# Mutating a nanobody against ribosome-binding factor A

The target was ribosome-binding factor A from Gammaproteobacteria.

Target sequence: MPKDFSRTSRLGEQIQREVARMIQFDMKDPRLGLVTLNYVKVAKDLGYADLYFTVMGARGESDAEIRTQTSRILNDAAGYLRSELARILTTRVTPQLRFHYDESMDRGHHLTGLIKRAMAEDALHEKDSDKD

Starting nanobody, numbered sequentially along the chain: QVQLQESGGGLVQPGGSLRLSCAASGFTLPVPQDSWVRQAPGEGREWVSRIKVRDDDTYYADSVKGRFTIARDNVKNTLYLLMDSLKSDDTAVYYCARLTLDEATGEQYLYWGQGTQVTVSS

The two are predicted to dock like this:
Amino acid sequence: MPKDFSRTSRLGEQIQREVARMIQFDMKDPRLGLVTLNYVKVAKDLGYADLYFTVMGARGESDAEIRTQTSRILNDAAGYLRSELARILTTRVTPQLRFHYDESMDRGHHLTGLIKRAMAEDALHEKDSDKD
Amino acid sequence: QVQLQESGGGLVQPGGSLRLSCAASGFTLPVPQDSWVRQAPGEGREWVSRIKVRDDDTYYADSVKGRFTIARDNVKNTLYLLMDSLKSDDTAVYYCARLTLDEATGEQYLYWGQGTQVTVSS
């Protein structure tokens, strides 16, 4: 377990928490699907925060179209989200927000296969005992 | 231990109606939204409808607006999709999807069920 968090790591966690809350509760764009923020990287100078997301169930004919549309909607909202963050954060500077589709989650994924396998493995892990 | 189970699908003629249900159990985290998503054969997933739990605001894809109604029964922990004026284009497997949010950590978890088939044919 990490015990030593940098200032930017702690800020990144706070940004992730607050932006996830705003996306889930405050954003009303009907084209957004179920957006998940996976992690946030904050620049050392606090100028930018890069937010990495995945999305399911968004409107679109293909996964690529859905990713592009979702990224556009989130980045178009970035100024609004930053303004709301500025009211919450205690830092003197509020980073500019940039949203990116999380390509690492998409590698090797098909629609439901890897998610189902991960859930099954978690269930098996919980039941496994060292029995030999 | 969390489960989502859809039911209520079937074969219906164009212009007909169906009511889909999604029974949820085992959830312990807050649930900001519930949604219906569909997937036609050979197609990607299409968002259909969403309901925000906190204020009951509802949202619909343009292709279903005015014909479909999403609703929740908090007592039964069940999500519904009332489908009227069904068209052949509505033929798909329908999934309910539930997104949880751990407000203390910001972690989000997306769950969905196995789906229920809706077939609209003349």

All structures and binding outcomes here were computed from models, not measured.

## Pro32Phe

Pro32, in the binder's CDR1 loop, rested against target helix residues Gln24 and Phe25. With Pro32Phe, the binder was predicted to underperform the starting design, which remained the incumbent. The variant could not be placed reliably on the target. Proline's compact, rigid ring may have shaped the loop in a way phenylalanine could not.

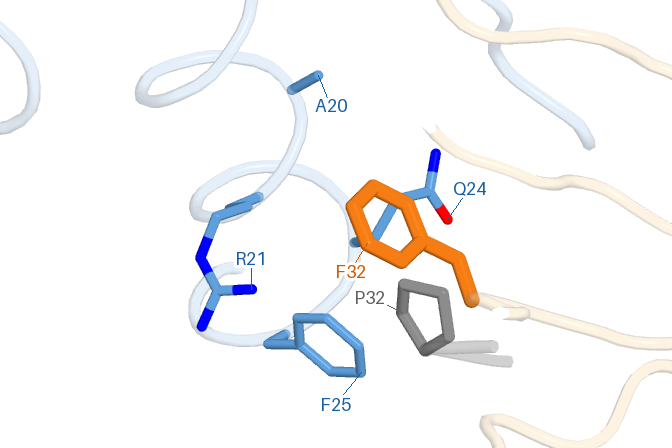
Pro32Phe, with the old side chain gray, the new one orange, and target Ala20, Arg21, Gln24 and Phe25 blue. Throughout, dashed lines are the polar contacts of just the one model drawn; the description keeps to bonds found in a majority of the models.

## Glu103Tyr

Glu103 in CDR3 only grazed target Arg17, Arg21 and Phe25. Glu103Tyr had essentially no effect on predicted binding and was dropped. The tyrosine lay against target Phe25, but the binder shifted, gaining some packing and losing hydrogen bonds elsewhere. These changes may have cancelled out.

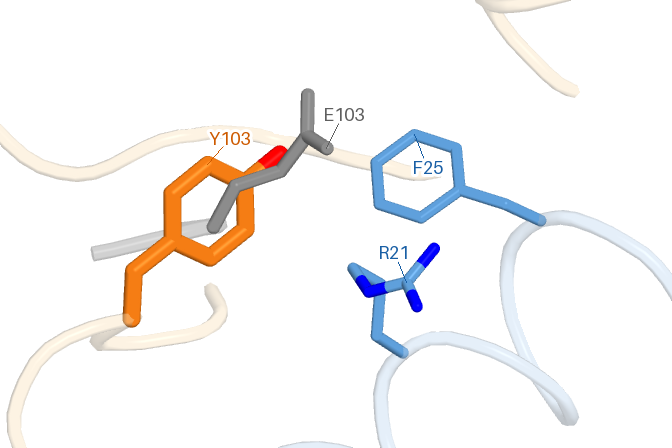
Glu103Tyr beside target Arg21 and Phe25.

## Arg50Trp

Arg50 in CDR2 hydrogen-bonded to the backbone of target Asp29 and Leu32. The predicted effect of Arg50Trp was weaker binding, so arginine stayed. No dependable binding geometry emerged. A stiff, bulky indole was probably a poor substitute for a flexible side chain that could reach the target loop's backbone oxygens.

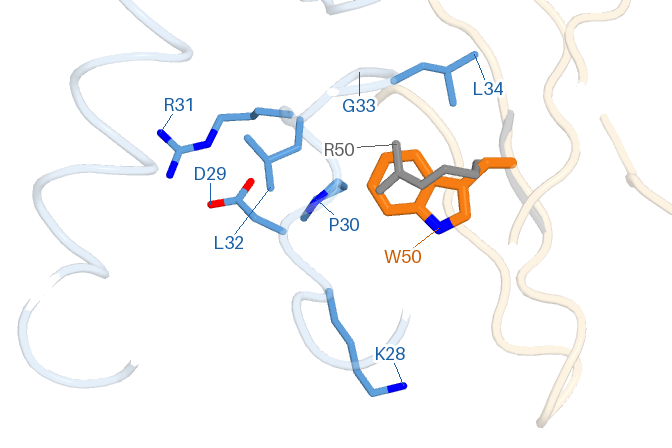
Arg50Trp laid onto the incumbent's pose, with target residues Lys28 through Leu34.

## Tyr59Phe

Tyr59 in CDR2 leaned on target Lys28. With Tyr59Phe, the binder was predicted to perform like the incumbent, which was retained. Phenylalanine kept the same contact despite a shift in pose, suggesting that the tyrosine hydroxyl contributed little.

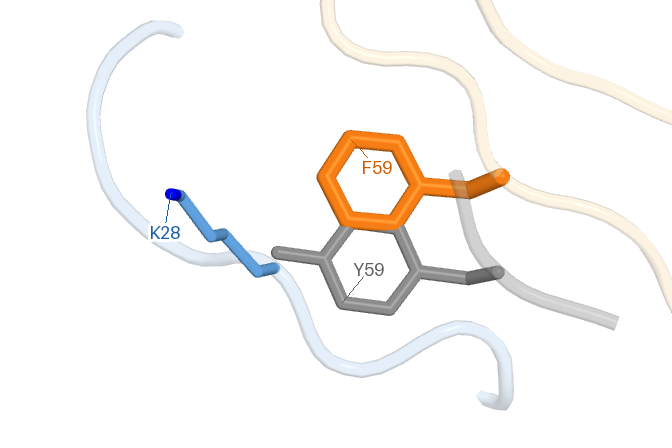
Tyr59Phe next to target Lys28.

## Tyr59Arg and Gly106Leu

This variant changed both Tyr59, which touched target Lys28, and CDR3's Gly106, which skimmed target Gln16, Arg17 and Ala20. Together, Tyr59Arg and Gly106Leu greatly weakened predicted binding and were discarded. The complex could not be modelled with confidence. Arginine may have repelled the lysine, or leucine may have crowded the helix, but their effects could not be separated.

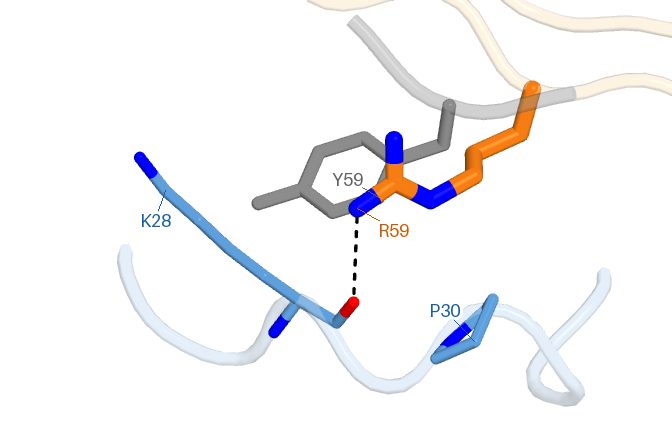
Tyr59Arg near target Lys28 and Pro30.

## Arg54Met and Gln108Leu

Arg54 in CDR2 touched target Phe25 and sat near the similarly charged target Arg21. Gln108 in CDR3 contacted target Thr36 and hydrogen-bonded to the backbone of target Val35 and Leu37. The expected effect of Arg54Met with Gln108Leu was much weaker binding, and neither was kept.

The variant's placement was uncertain. Leucine's side chain cannot form hydrogen bonds, a loss that may have outweighed any relief of charge repulsion, though neither mutation was tested alone.

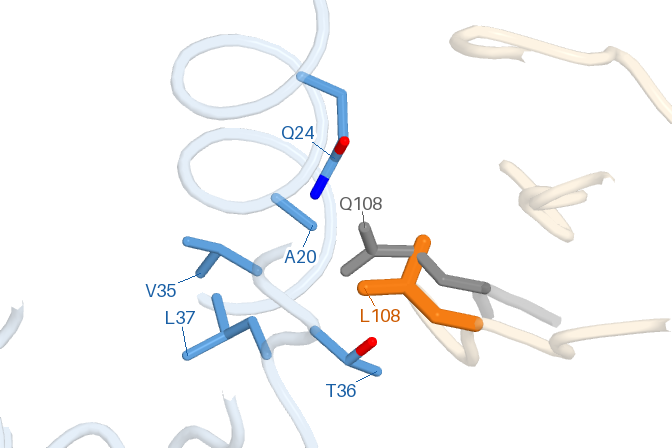
Gln108Leu with target Gln24, Val35, Thr36 and Leu37.

## Tyr59Ile

The incumbent still had Tyr59 against target Lys28. With Tyr59Ile, the binder was predicted to outperform the incumbent, and it took over that role.

Isoleucine settled against target Pro30 as the pose shifted. Binder Val37 gained packing with target Met56, and binder Asp57 with target Lys28, while binder Trp47 and Arg50 gave up some contacts. Since phenylalanine had changed little, the benefit probably came from a smaller, branched shape suiting this target loop, rather than from removing the hydroxyl.

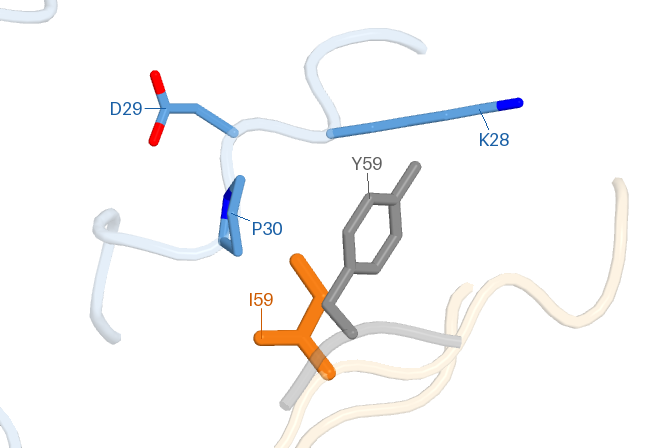
Tyr59Ile beside target Lys28, Asp29 and Pro30.

## Tyr111Arg

Tyr111 in CDR3 made only glancing contact with target Asp122. Tyr111Arg weakened predicted binding and was rejected. There was no trustworthy pose, so contacts could not explain the loss. A nearby opposite charge was apparently not enough to favor arginine.

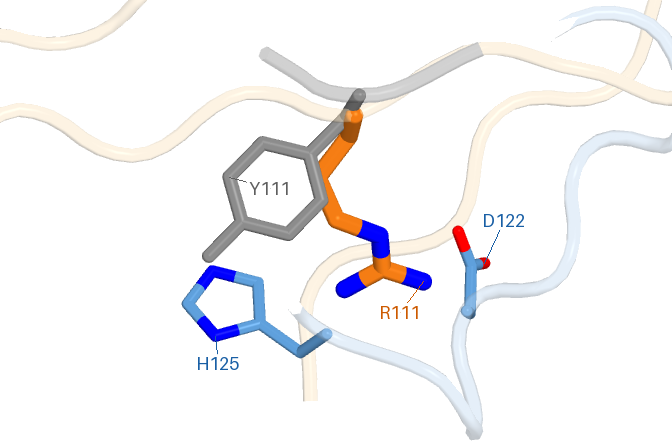
Tyr111Arg laid onto the incumbent's pose, with target Asp122 and His125.

## Glu107Arg and Gln108Lys

In CDR3, Glu107 had no consistent target partner, while Gln108 now touched target Gln24 and Thr36 and hydrogen-bonded to the backbone of target Leu37. The computed effect of Glu107Arg with Gln108Lys was far weaker binding, and the incumbent stood.

No clear binding mode was found. Both variants that replaced Gln108 had fared badly, hinting that its neutral amide mattered, although the accompanying mutations could also have been responsible.

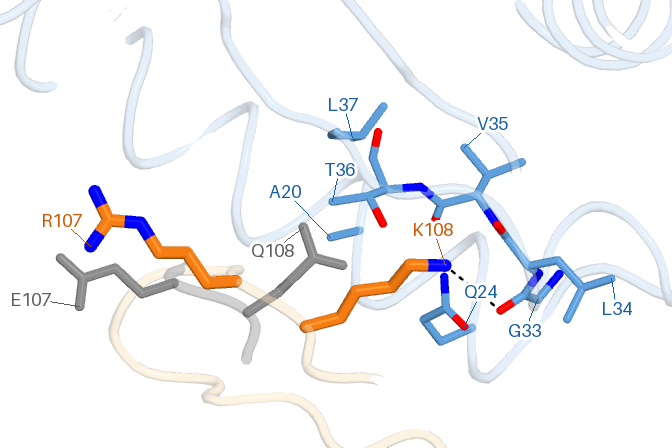
Glu107Arg and Gln108Lys with target Gln24, Val35, Thr36 and Leu37.

## Leu110Trp

Leu110 in CDR3 lay against target Leu34. With Leu110Trp, the binder was predicted to beat the incumbent, and the mutation was carried forward with Tyr59Ile.

Tryptophan preserved that contact and added a hydrogen bond to target Thr36. In the adjusted pose, binder Ser35 and Trp47 also reached target Leu34, and binder Gln108 packed against target Leu37. The indole likely suited this strand by offering both a broad nonpolar face and a hydrogen-bond donor.

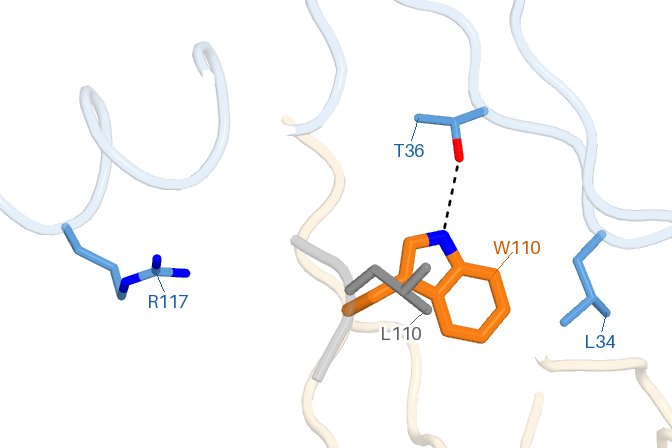
Leu110Trp with target Leu34, Thr36 and Arg117.

## Asp57Thr

Asp57 in CDR2 rested on target Lys28. Asp57Thr left predicted binding about the same and was not adopted here. Threonine touched the same lysine, while neighboring contacts were both gained and lost. A negative charge therefore seemed dispensable at this position.

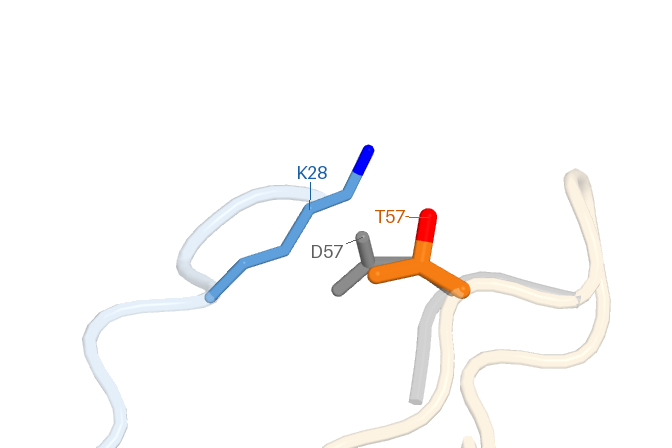
Asp57Thr beside target Lys28, with the old binder laid onto the new pose.

## Gly106Asp

Gly106 in CDR3 lightly brushed target Gln16, Arg17 and Ala20. The predicted effect of Gly106Asp was much weaker binding, so glycine remained. The variant had no well-defined position on the target. There may have been little room for a side chain, or the loop may have needed glycine's backbone freedom. Either reading also fitted the earlier variant containing Gly106Leu.

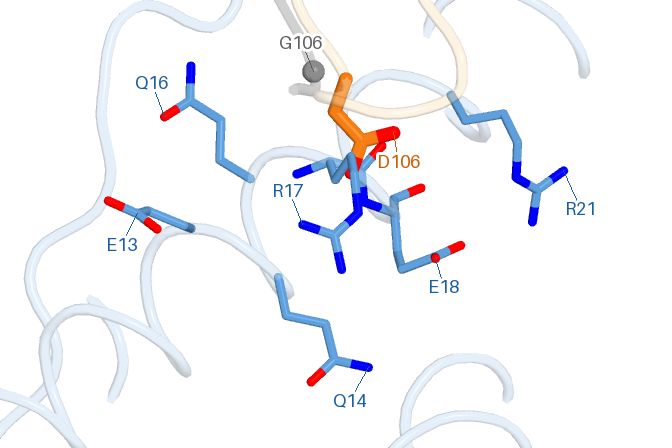
Gly106Asp laid onto the incumbent's pose, near target Glu13, Gln16, Arg17 and Arg21.

## Pro32Leu

Pro32 in CDR1 still sat against target Gln24 and Phe25. With Pro32Leu, the binder was predicted to fall far short of the incumbent and was set aside.

Leucine touched the same residues, but the binder moved. Hydrogen bonds changed elsewhere, and binder Leu101 and Ser35 lost their packing with target Phe25 and Leu34, respectively. Alongside Pro32Phe, this suggested that proline's shape mattered more than nonpolar bulk.

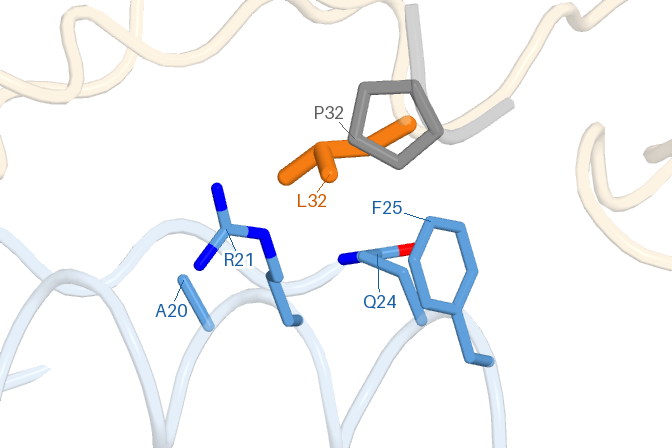
Pro32Leu near target Gln24 and Phe25, with the old binder laid onto the new pose.

## Glu103Val

Glu103 remained at the binder's edge, scarcely reaching target Arg17, Arg21 and Phe25. Glu103Val made no appreciable difference to modelled binding and was dropped. Valine only grazed target Arg17, and binder Asp89 gained a backbone hydrogen bond with target Arg59. As with tyrosine, the result suggested a tolerant, peripheral position.

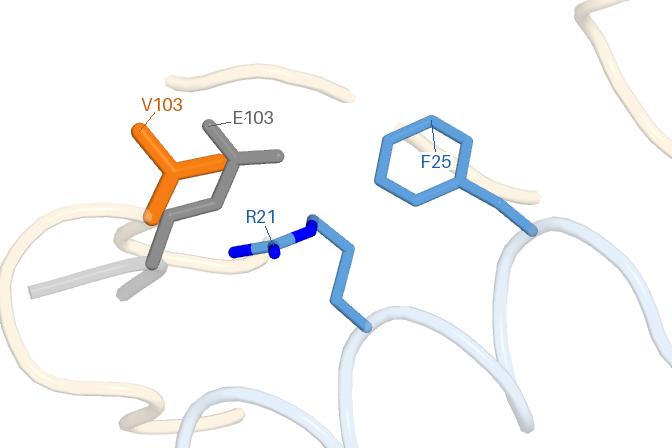
Glu103Val near target Arg21 and Phe25.

## Asp57Thr and Glu107Phe

Binder Asp57 contacted target Lys28, while binder Glu107 had no stable target partner. The expected effect of Asp57Thr with Glu107Phe was stronger binding, and this variant became the incumbent.

Threonine kept the lysine contact, and phenylalanine found no lasting partner. The pose shifted, bringing binder Arg50 to target Leu32 and Leu34 but costing, among other contacts, a salt bridge between binder Arg54 and target Asp26. Because Asp57Thr alone had been neutral, the gain appeared to require Glu107Phe, by itself or in combination. Direct contacts did not explain it, though CDR3 may have changed shape.

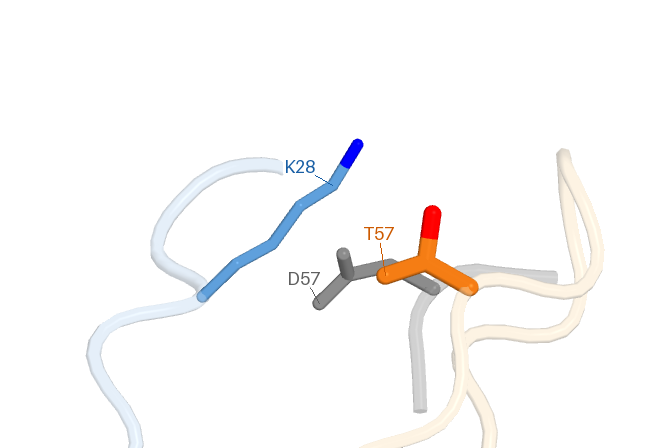
Asp57Thr next to target Lys28.

## The resulting design and the target's preferences

The best design carried Asp57Thr, Tyr59Ile, Glu107Phe and Leu110Trp, and was predicted to bind far better than the starting nanobody.

Final sequence: QVQLQESGGGLVQPGGSLRLSCAASGFTLPVPQDSWVRQAPGEGREWVSRIKVRDDTTIYADSVKGRFTIARDNVKNTLYLLMDSLKSDDTAVYYCARLTLDEATGFQYWYWGQGTQVTVSS

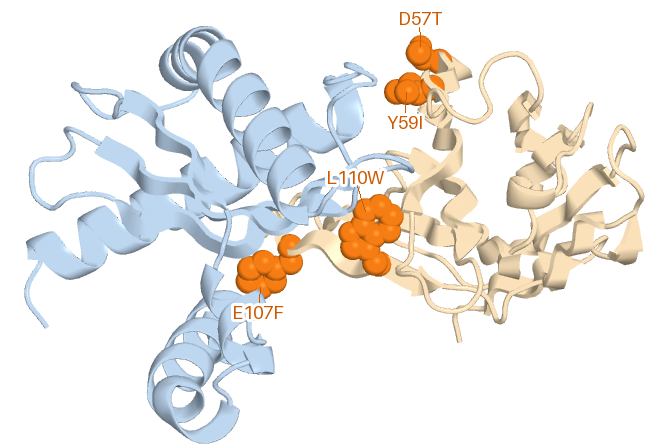
The final complex, with the target pale blue, the binder pale orange and the mutated side chains as orange spheres.

Along the target helix, the predictions favored keeping compact Pro32 and side-chain-free Gly106 in the binder, with its Leu99 and Leu101 supplying nonpolar packing. At the target loop around Lys28 and Pro30, they favored a flexible hydrogen-bond donor, arginine, at binder position 50 and a branched hydrophobe, isoleucine, at 59. Against the target strand from Leu34 to Leu37, they favored side chains that both packed and hydrogen-bonded: binder Trp110 and probably Gln108. Binder Lys52 and Asp55 also engaged target Lys28, and framework residues including Glu46, Trp47 and Trp112 met target Met56 through Arg59, but these were never varied.

In the binder, position 103 tolerated change without predicted benefit, position 57 accepted aspartate or threonine, and Phe107 was favored alongside Thr57. The predictions argued against larger residues at 32 or 106, tryptophan at 50 and arginine at 111. Less certainly, because those mutations came in pairs, they also discouraged positive charges at 59, 107 and 108.